A binder for this site on a Flavobacteriaceae general stress protein had to cover two kinds of surface: a helix bearing glutamates and serines, and neighboring loops with nonpolar side chains and exposed backbone. Burying the nonpolar groups can favor binding, but polar groups stripped of water need new partners.

Target sequence: MGLFDSFLHNETPKWPGFSLESMAQLEELIESSFSIPQLVFKHSTRCSISRYVLNDFISGYSFSAPDFGAWYLDLLNFRSISNAVAERLEVTHQSPQLLVIKNGKVVAHGSHEQINSLALSSFLN

Starting binder sequence: RRAAREAYNIFMKVYRRVEREGMSAKDAKKLMEKALKDAKKKYSDMTYRIARRMLEQYLQQLEQ

This is the structural model for those sequences.
Amino acid sequence: MGLFDSFLHNETPKWPGFSLESMAQLEELIESSFSIPQLVFKHSTRCSISRYVLNDFISGYSFSAPDFGAWYLDLLNFRSISNAVAERLEVTHQSPQLLVIKNGKVVAHGSHEQINSLALSSFLN
Amino acid sequence: RRAAREAYNIFMKVYRRVEREGMSAKDAKKLMEKALKDAKKKYSDMTYRIARRMLEQYLQQLEQ
Repeated sequence: MGLFDSFLHNETPKWPGFSLESMAQLEELIESSFSIPQLVFKHSTRCSISRYVLNDFISGYSFSAPDFGAWYLDLLNFRSISNAVAERLEVTHQSPQLLVIKNGKVVAHGSHEQINSLALSSFLN
Repeated sequence: RRAAREAYNIFMKVYRRVEREGMSAKDAKKLMEKALKDAKKKYSDMTYRIARRMLEQYLQQLEQ
């Protein structure tokens, strides 16, 4: 693998947490939010523009295990989970969208370019 | 609320010890496995799942 492969293939950075793929996980993260704030990043792999937003988010993410729980929601493959998120947390769906969840409620959200403007450190416990 | 608090306490006990002692990922994993085995006996399934999630994320960080 050459130097140009690394630059030309801006490979998908590894998500710094877990994938949200089930209702049981949604219940888990909502409960967890009473101790550690939870982040849900909603993203569609069908949209190339949202990929840049995702990559920017991952590359700028500087938090560790006790700071946030971080969840990636694949909107293409997990539409029913996305619907449940919108219903349970009473938030209008957008794509891409970042949700900050504390004490079982969305306390902040951003969509599109606004995602990377959220001051995540202000939501730490 | 109870499950979140219990899981946080389980996680933080392990986290503090691993950090204080500068444990390797290998030794930290053994400590985590013991903590989770004990937690499965003492706590609800929700508490266990949340604690396991927190410890798993921490182990991933240690292994990087």

All structures and binding effects described here were computed, and none has been tested by experiment. The 64-residue minibinder met the target with helices 1 and 3.

The first design combined binder swaps A4E, Y58R and Q61M. A4, in helix 1, had touched target E31 and F34 and hydrogen-bonded through its backbone to E31 and S35. In helix 3, Y58 had touched target A65, and Q61 both S64 and A65. All told, the variant was predicted to bind far more weakly than the start. No reliable pose emerged. A glutamate beside target E31 may have been repelled, but no swap was isolated.

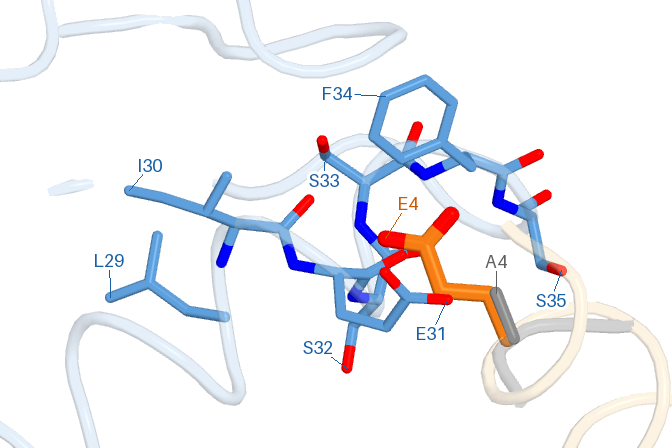
A4E near target E31, F34 and S35, overlaid on the earlier pose, with the old side chain gray, the new one orange and target residues blue. Each close-up shows one of several predicted models, with close polar atoms joined by dashes; the text counts only contacts that most of the models share.

Next came Q61E alone, replacing a glutamine that hydrogen-bonded to the backbone of target A65. The predicted outcome was a gain, making this the best design so far. Glutamate kept that bond and the contacts with S64 and A65, so the contacts did not explain the improvement.

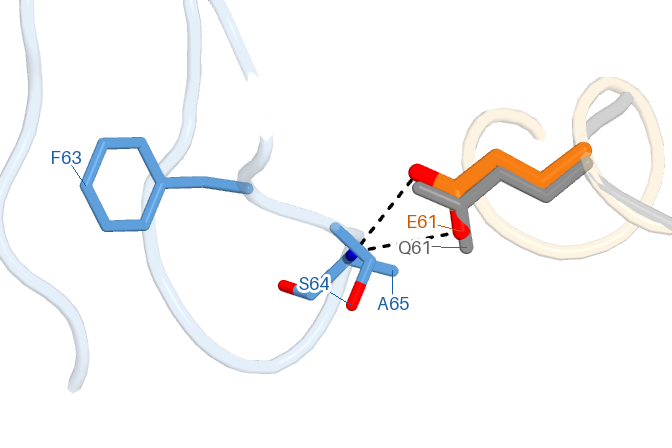
Q61E beside target S64 and A65.

R1S shortened the binder's first residue, which touched target F34 and bonded through its backbone to E31. The modeled interface bound far worse. Serine still reached both residues, but binder A4 lost its backbone bond to E31, suggesting that the swap disturbed the start of helix 1.

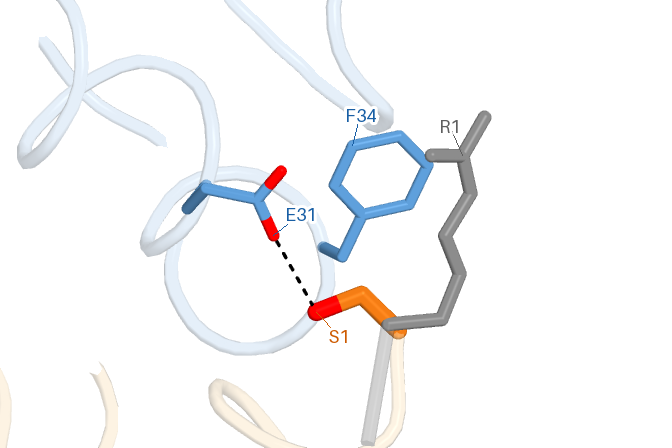
R1S beside target E31 and F34.

R1W put an aromatic ring in place of the same arginine. Against the best design so far, predicted binding was again much poorer. Tryptophan touched target F34 but made no hydrogen bond to E31, and nonpolar contact apparently could not compensate.

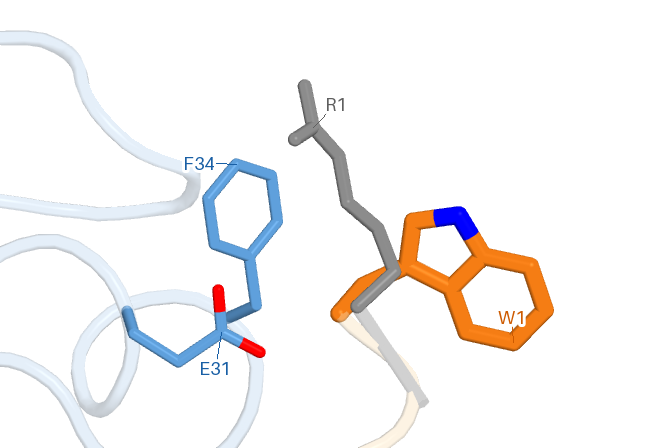
R1W beside target E31 and F34.

L55M and Q60M both altered helix 3, where L55 had no steady target contact and Q60 only grazed target G17 and F18. The complex was predicted to form more readily, and both swaps were kept. M55 stayed out of contact, while M60 settled against G17 and F18. A flexible nonpolar chain suits a phenylalanine ring, making M60 the likelier contributor, though it was never tried alone.

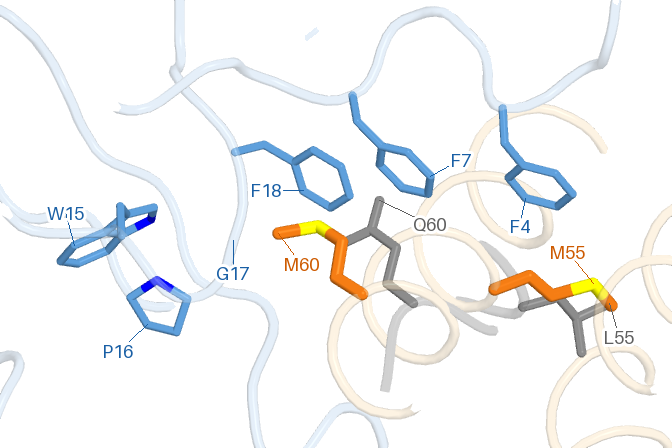
Q60M and L55M with target W15, P16, G17 and F18.

E33M, R52Q and E63M followed. Of these binder residues, only R52 had touched the target, at L3. Estimated affinity was close to that of the best design so far, and the swaps were not kept. None of the new residues made steady contact, suggesting that the L3 contact mattered little.

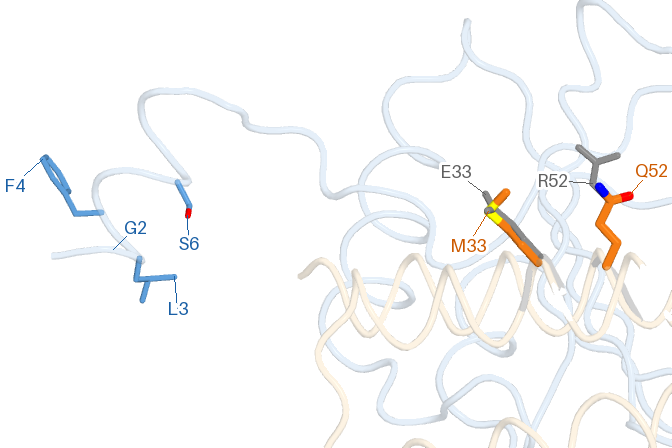
R52Q and E33M with target G2, L3, F4 and S6.

M46T and Y58W changed a helix 3 methionine lying across target E27, E28 and E31, and a tyrosine that now only brushed A65. The variant was predicted to bind much more weakly. W58 rested on A65, but T46 scarcely reached E31, and binder A3 and A4 lost, respectively, a contact and a backbone bond there. Threonine was probably too short to cover the glutamates' carbon chains.

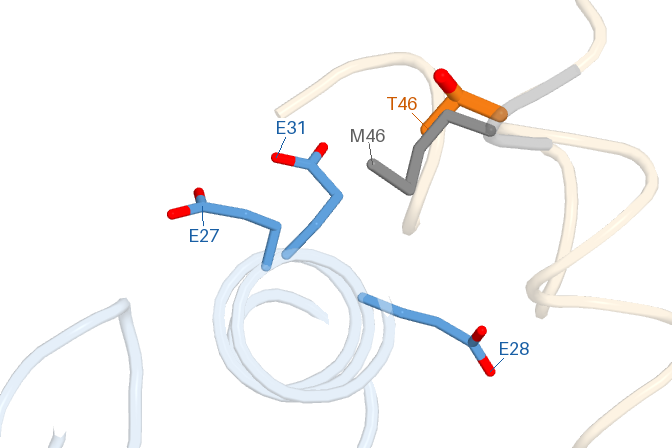
M46T beside target E27, E28 and E31.

L36Y and R53Q paired a helix 2 position lacking steady contact with a helix 3 arginine that touched target F18 and W71 and formed a salt bridge with E28. The predicted result was a large loss. Y36 stayed off the target, while Q53 kept the aromatic contacts and hydrogen-bonded to E28. Losing the charge pair was a plausible cause, although tyrosine might also have strained the binder's fold.

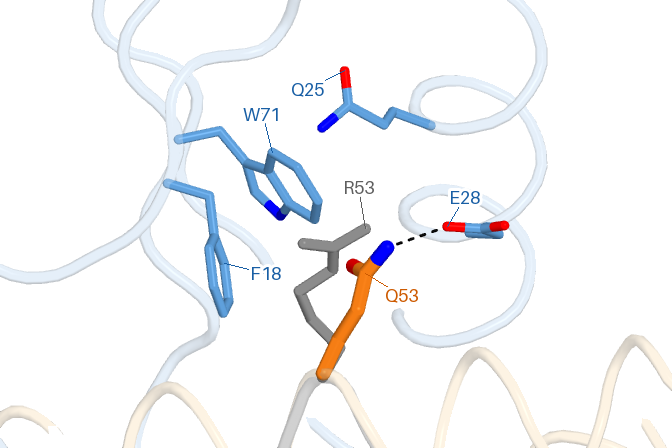
R53Q among target F18, E28 and W71.

A4W and F11I altered helix 1, where A4 sat against target E31 and F34, and F11 against A65 and P66. The interface was predicted to bind far worse, and no dependable pose was found. Tryptophan may have overfilled the alanine's space, or isoleucine may have covered the proline less well than a ring.

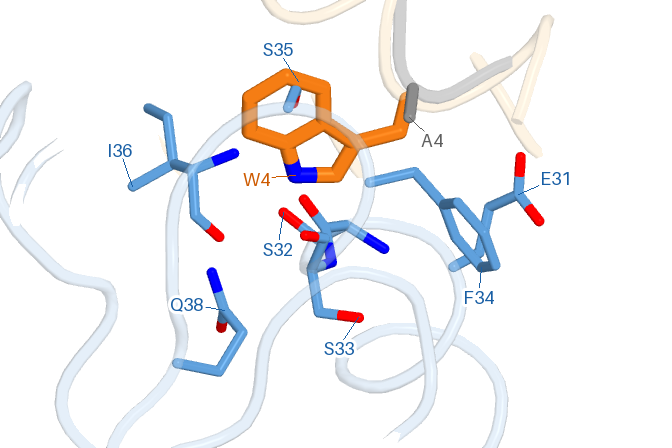
A4W near target E31, F34 and S35, overlaid on the earlier pose.

R1D reversed the charge of the residue whose backbone bonded to target E31. Predicted binding fell far below that of the best design so far. Aspartate kept the bond and touched F34, but brought negative charge close to E31. The pose shifted, and binder M46 lost target E27 and E28, consistent with repulsion displacing the binder.

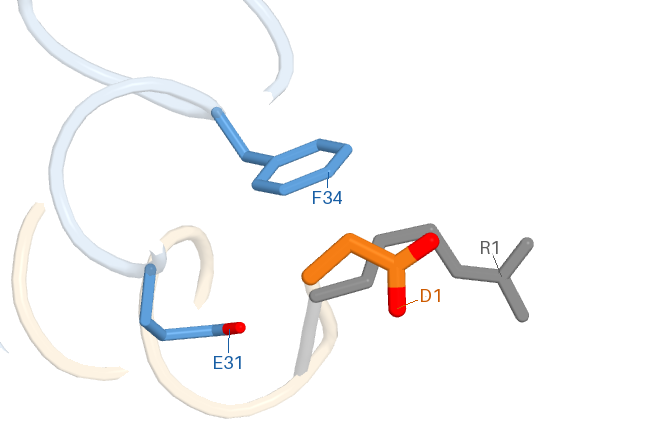
R1D beside target E31 and F34.

K29R and E63D conserved charge at two binder positions without steady target contact. The complex was expected to form about as readily, and neither swap was kept. Both new residues remained off the interface, which probably explained the indifference.

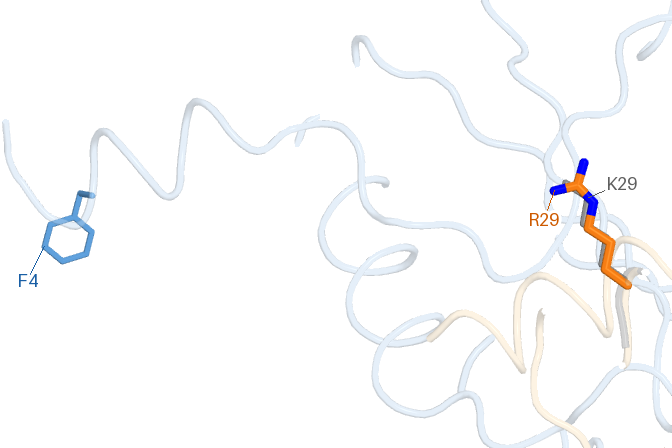
K29R with target F4.

R1H, Y8K and E56L came together. R1 had bonded to target E31, Y8 in helix 1 had touched S35 and I36, and E56 in helix 3 had touched F18. Estimated affinity was higher than that of the best design so far, and all three were carried forward. H1 hydrogen-bonded to E31 and touched F34. K8 kept the tyrosine's contacts and added a bond to the S35 backbone, while L56 offered F18 a nonpolar neighbor in place of a charge. Each could have helped, but their shares were unresolved.

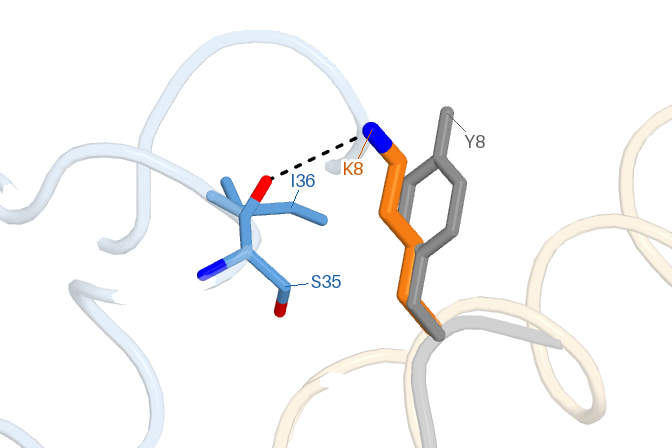
Y8K beside target S35 and I36.

H1R, I50M and E61L changed the histidine bonded to target E31, a helix 3 isoleucine against E31 and S32, and the glutamate bonded to the A65 backbone. Overall, predicted binding was far weaker. M50 kept its contacts, but R1 and L61 made neither hydrogen bond, and binder A4 lost its bond to E31. Loosening both ends of the interface probably contributed.

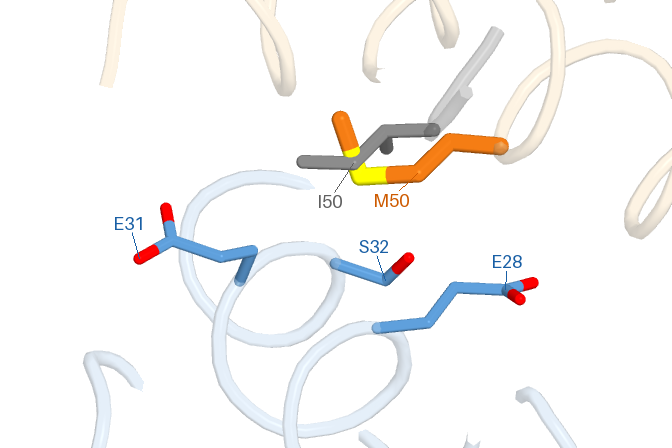
I50M beside target E28, E31 and S32.

I50E and L56W replaced the binder residues resting on target E31 and S32, and on F18, respectively. The predicted outcome was a heavy loss, with no trustworthy pose. Burying a carboxylate next to E31 was a likely liability, although the bulky tryptophan could also have interfered.

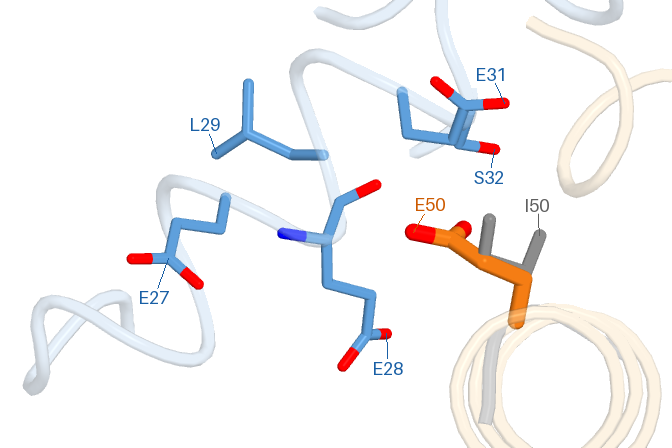
I50E near target E28, E31 and S32, overlaid on the earlier pose.

A4L, R53M and E61Q altered binder residues that had bonded to target E31 and S35, to E28, and to A65, respectively. The modeled interface bound much worse. The pose shifted: L4 met target I36, M53 touched F18 and S32 without a salt bridge, and Q61 bonded to the P16 backbone. Binder H1 lost its contacts. Crowding at position 4 and the missing charge pair could both have driven the move.

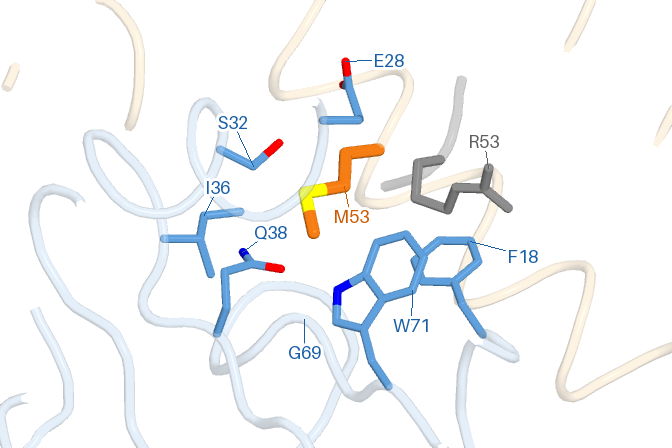
R53M with target F18, E28, S32 and W71.

R49K and E61D changed a helix 3 arginine that skimmed target A24 and E28, and the glutamate at S64 and A65. Predicted binding matched the best design so far, which was retained. K49 remained marginal, and D61 preserved the bond to A65. Binder Q57 traded bonds to the target backbone at F68 and A70 for one at P16, and binder R5 gained one to S35, so gains and losses may have canceled.

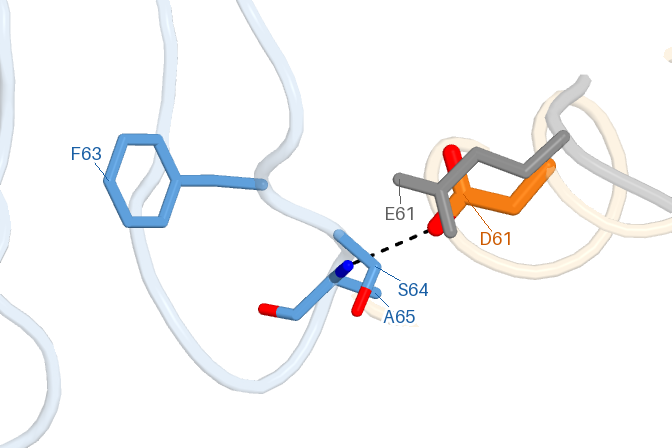
E61D beside target S64 and A65.

R53I and E61A removed the charged groups that bonded to target E28 and the A65 backbone. The complex was predicted to form less readily. I53 still touched F18, E28 and W71, but without the salt bridge, and A61 made no steady contact. Nonpolar contact apparently did not replace the polar links, though either swap could have been responsible.

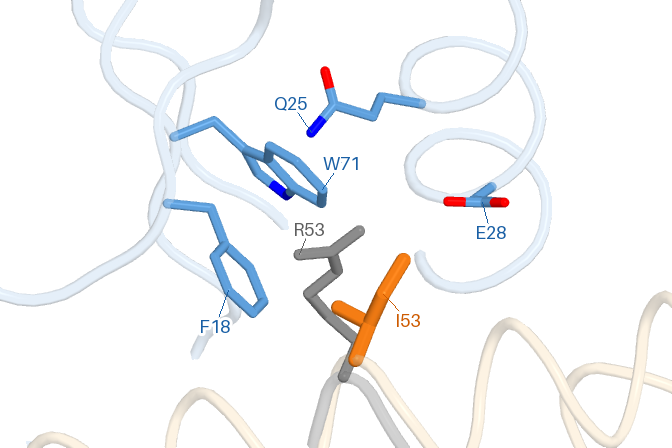
R53I among target F18, E28 and W71.

A3K lengthened a helix 1 alanine touching target E31. Estimated affinity stayed near that of the best design so far, and the swap was not kept. Lysine touched E31 without forming a salt bridge, so nearby opposite charge seemed insufficient on its own.

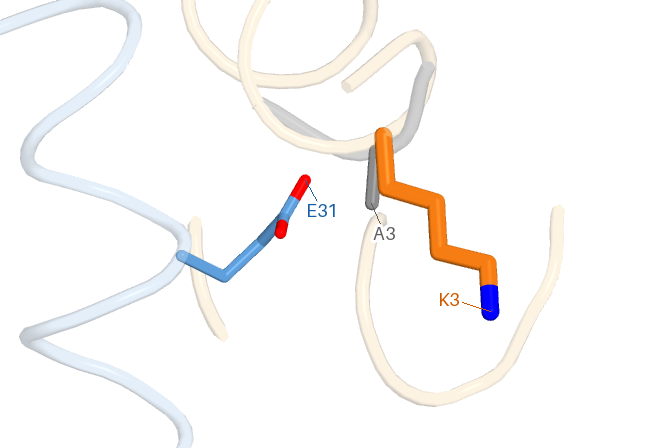
A3K beside target E31.

The best design overall carried R1H, Y8K, L55M, E56L, Q60M and Q61E. It had a confidently modeled interface and was predicted to bind far better than the start.

Final binder sequence: HRAAREAKNIFMKVYRRVEREGMSAKDAKKLMEKALKDAKKKYSDMTYRIARRMMLQYLMELEQ

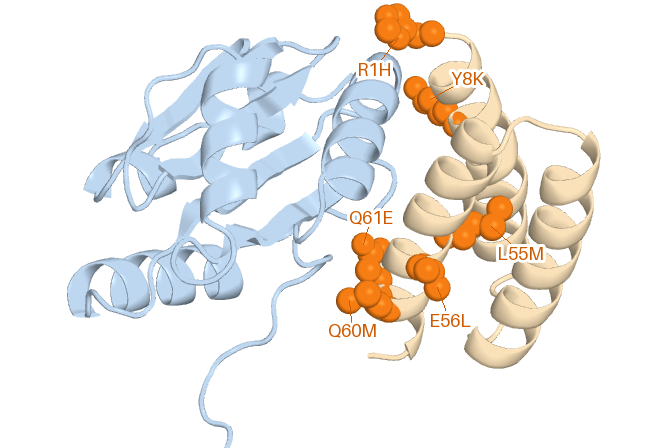
The final complex, with the target pale blue, the binder pale orange and side chains that differ from the start as orange spheres.

The predictions favored a binder that satisfied the target's acidic helix while covering its nonpolar loops. Around target E31, F34 and S35, they favored histidine or arginine at binder position 1, a small alanine at 4 with its backbone bonds intact, and lysine at 8. Nonpolar M46 and I50 covered the target helix, and R53 paired with target E28 while lying against F18 and W71. On the loops, the favored arrangement placed binder L56 and M60 at target F18, F11 and Y15 at P66, Q57 within bonding reach of the backbone, and an acidic residue at 61 bonded to A65.

The predictions disfavored serine, tryptophan or aspartate at binder position 1. They also disfavored designs that enlarged position 4, shortened 46, put acid near target E31, or gave up the salt bridge at 53 or the hydrogen bond at 61, although most of that evidence came from combined swaps.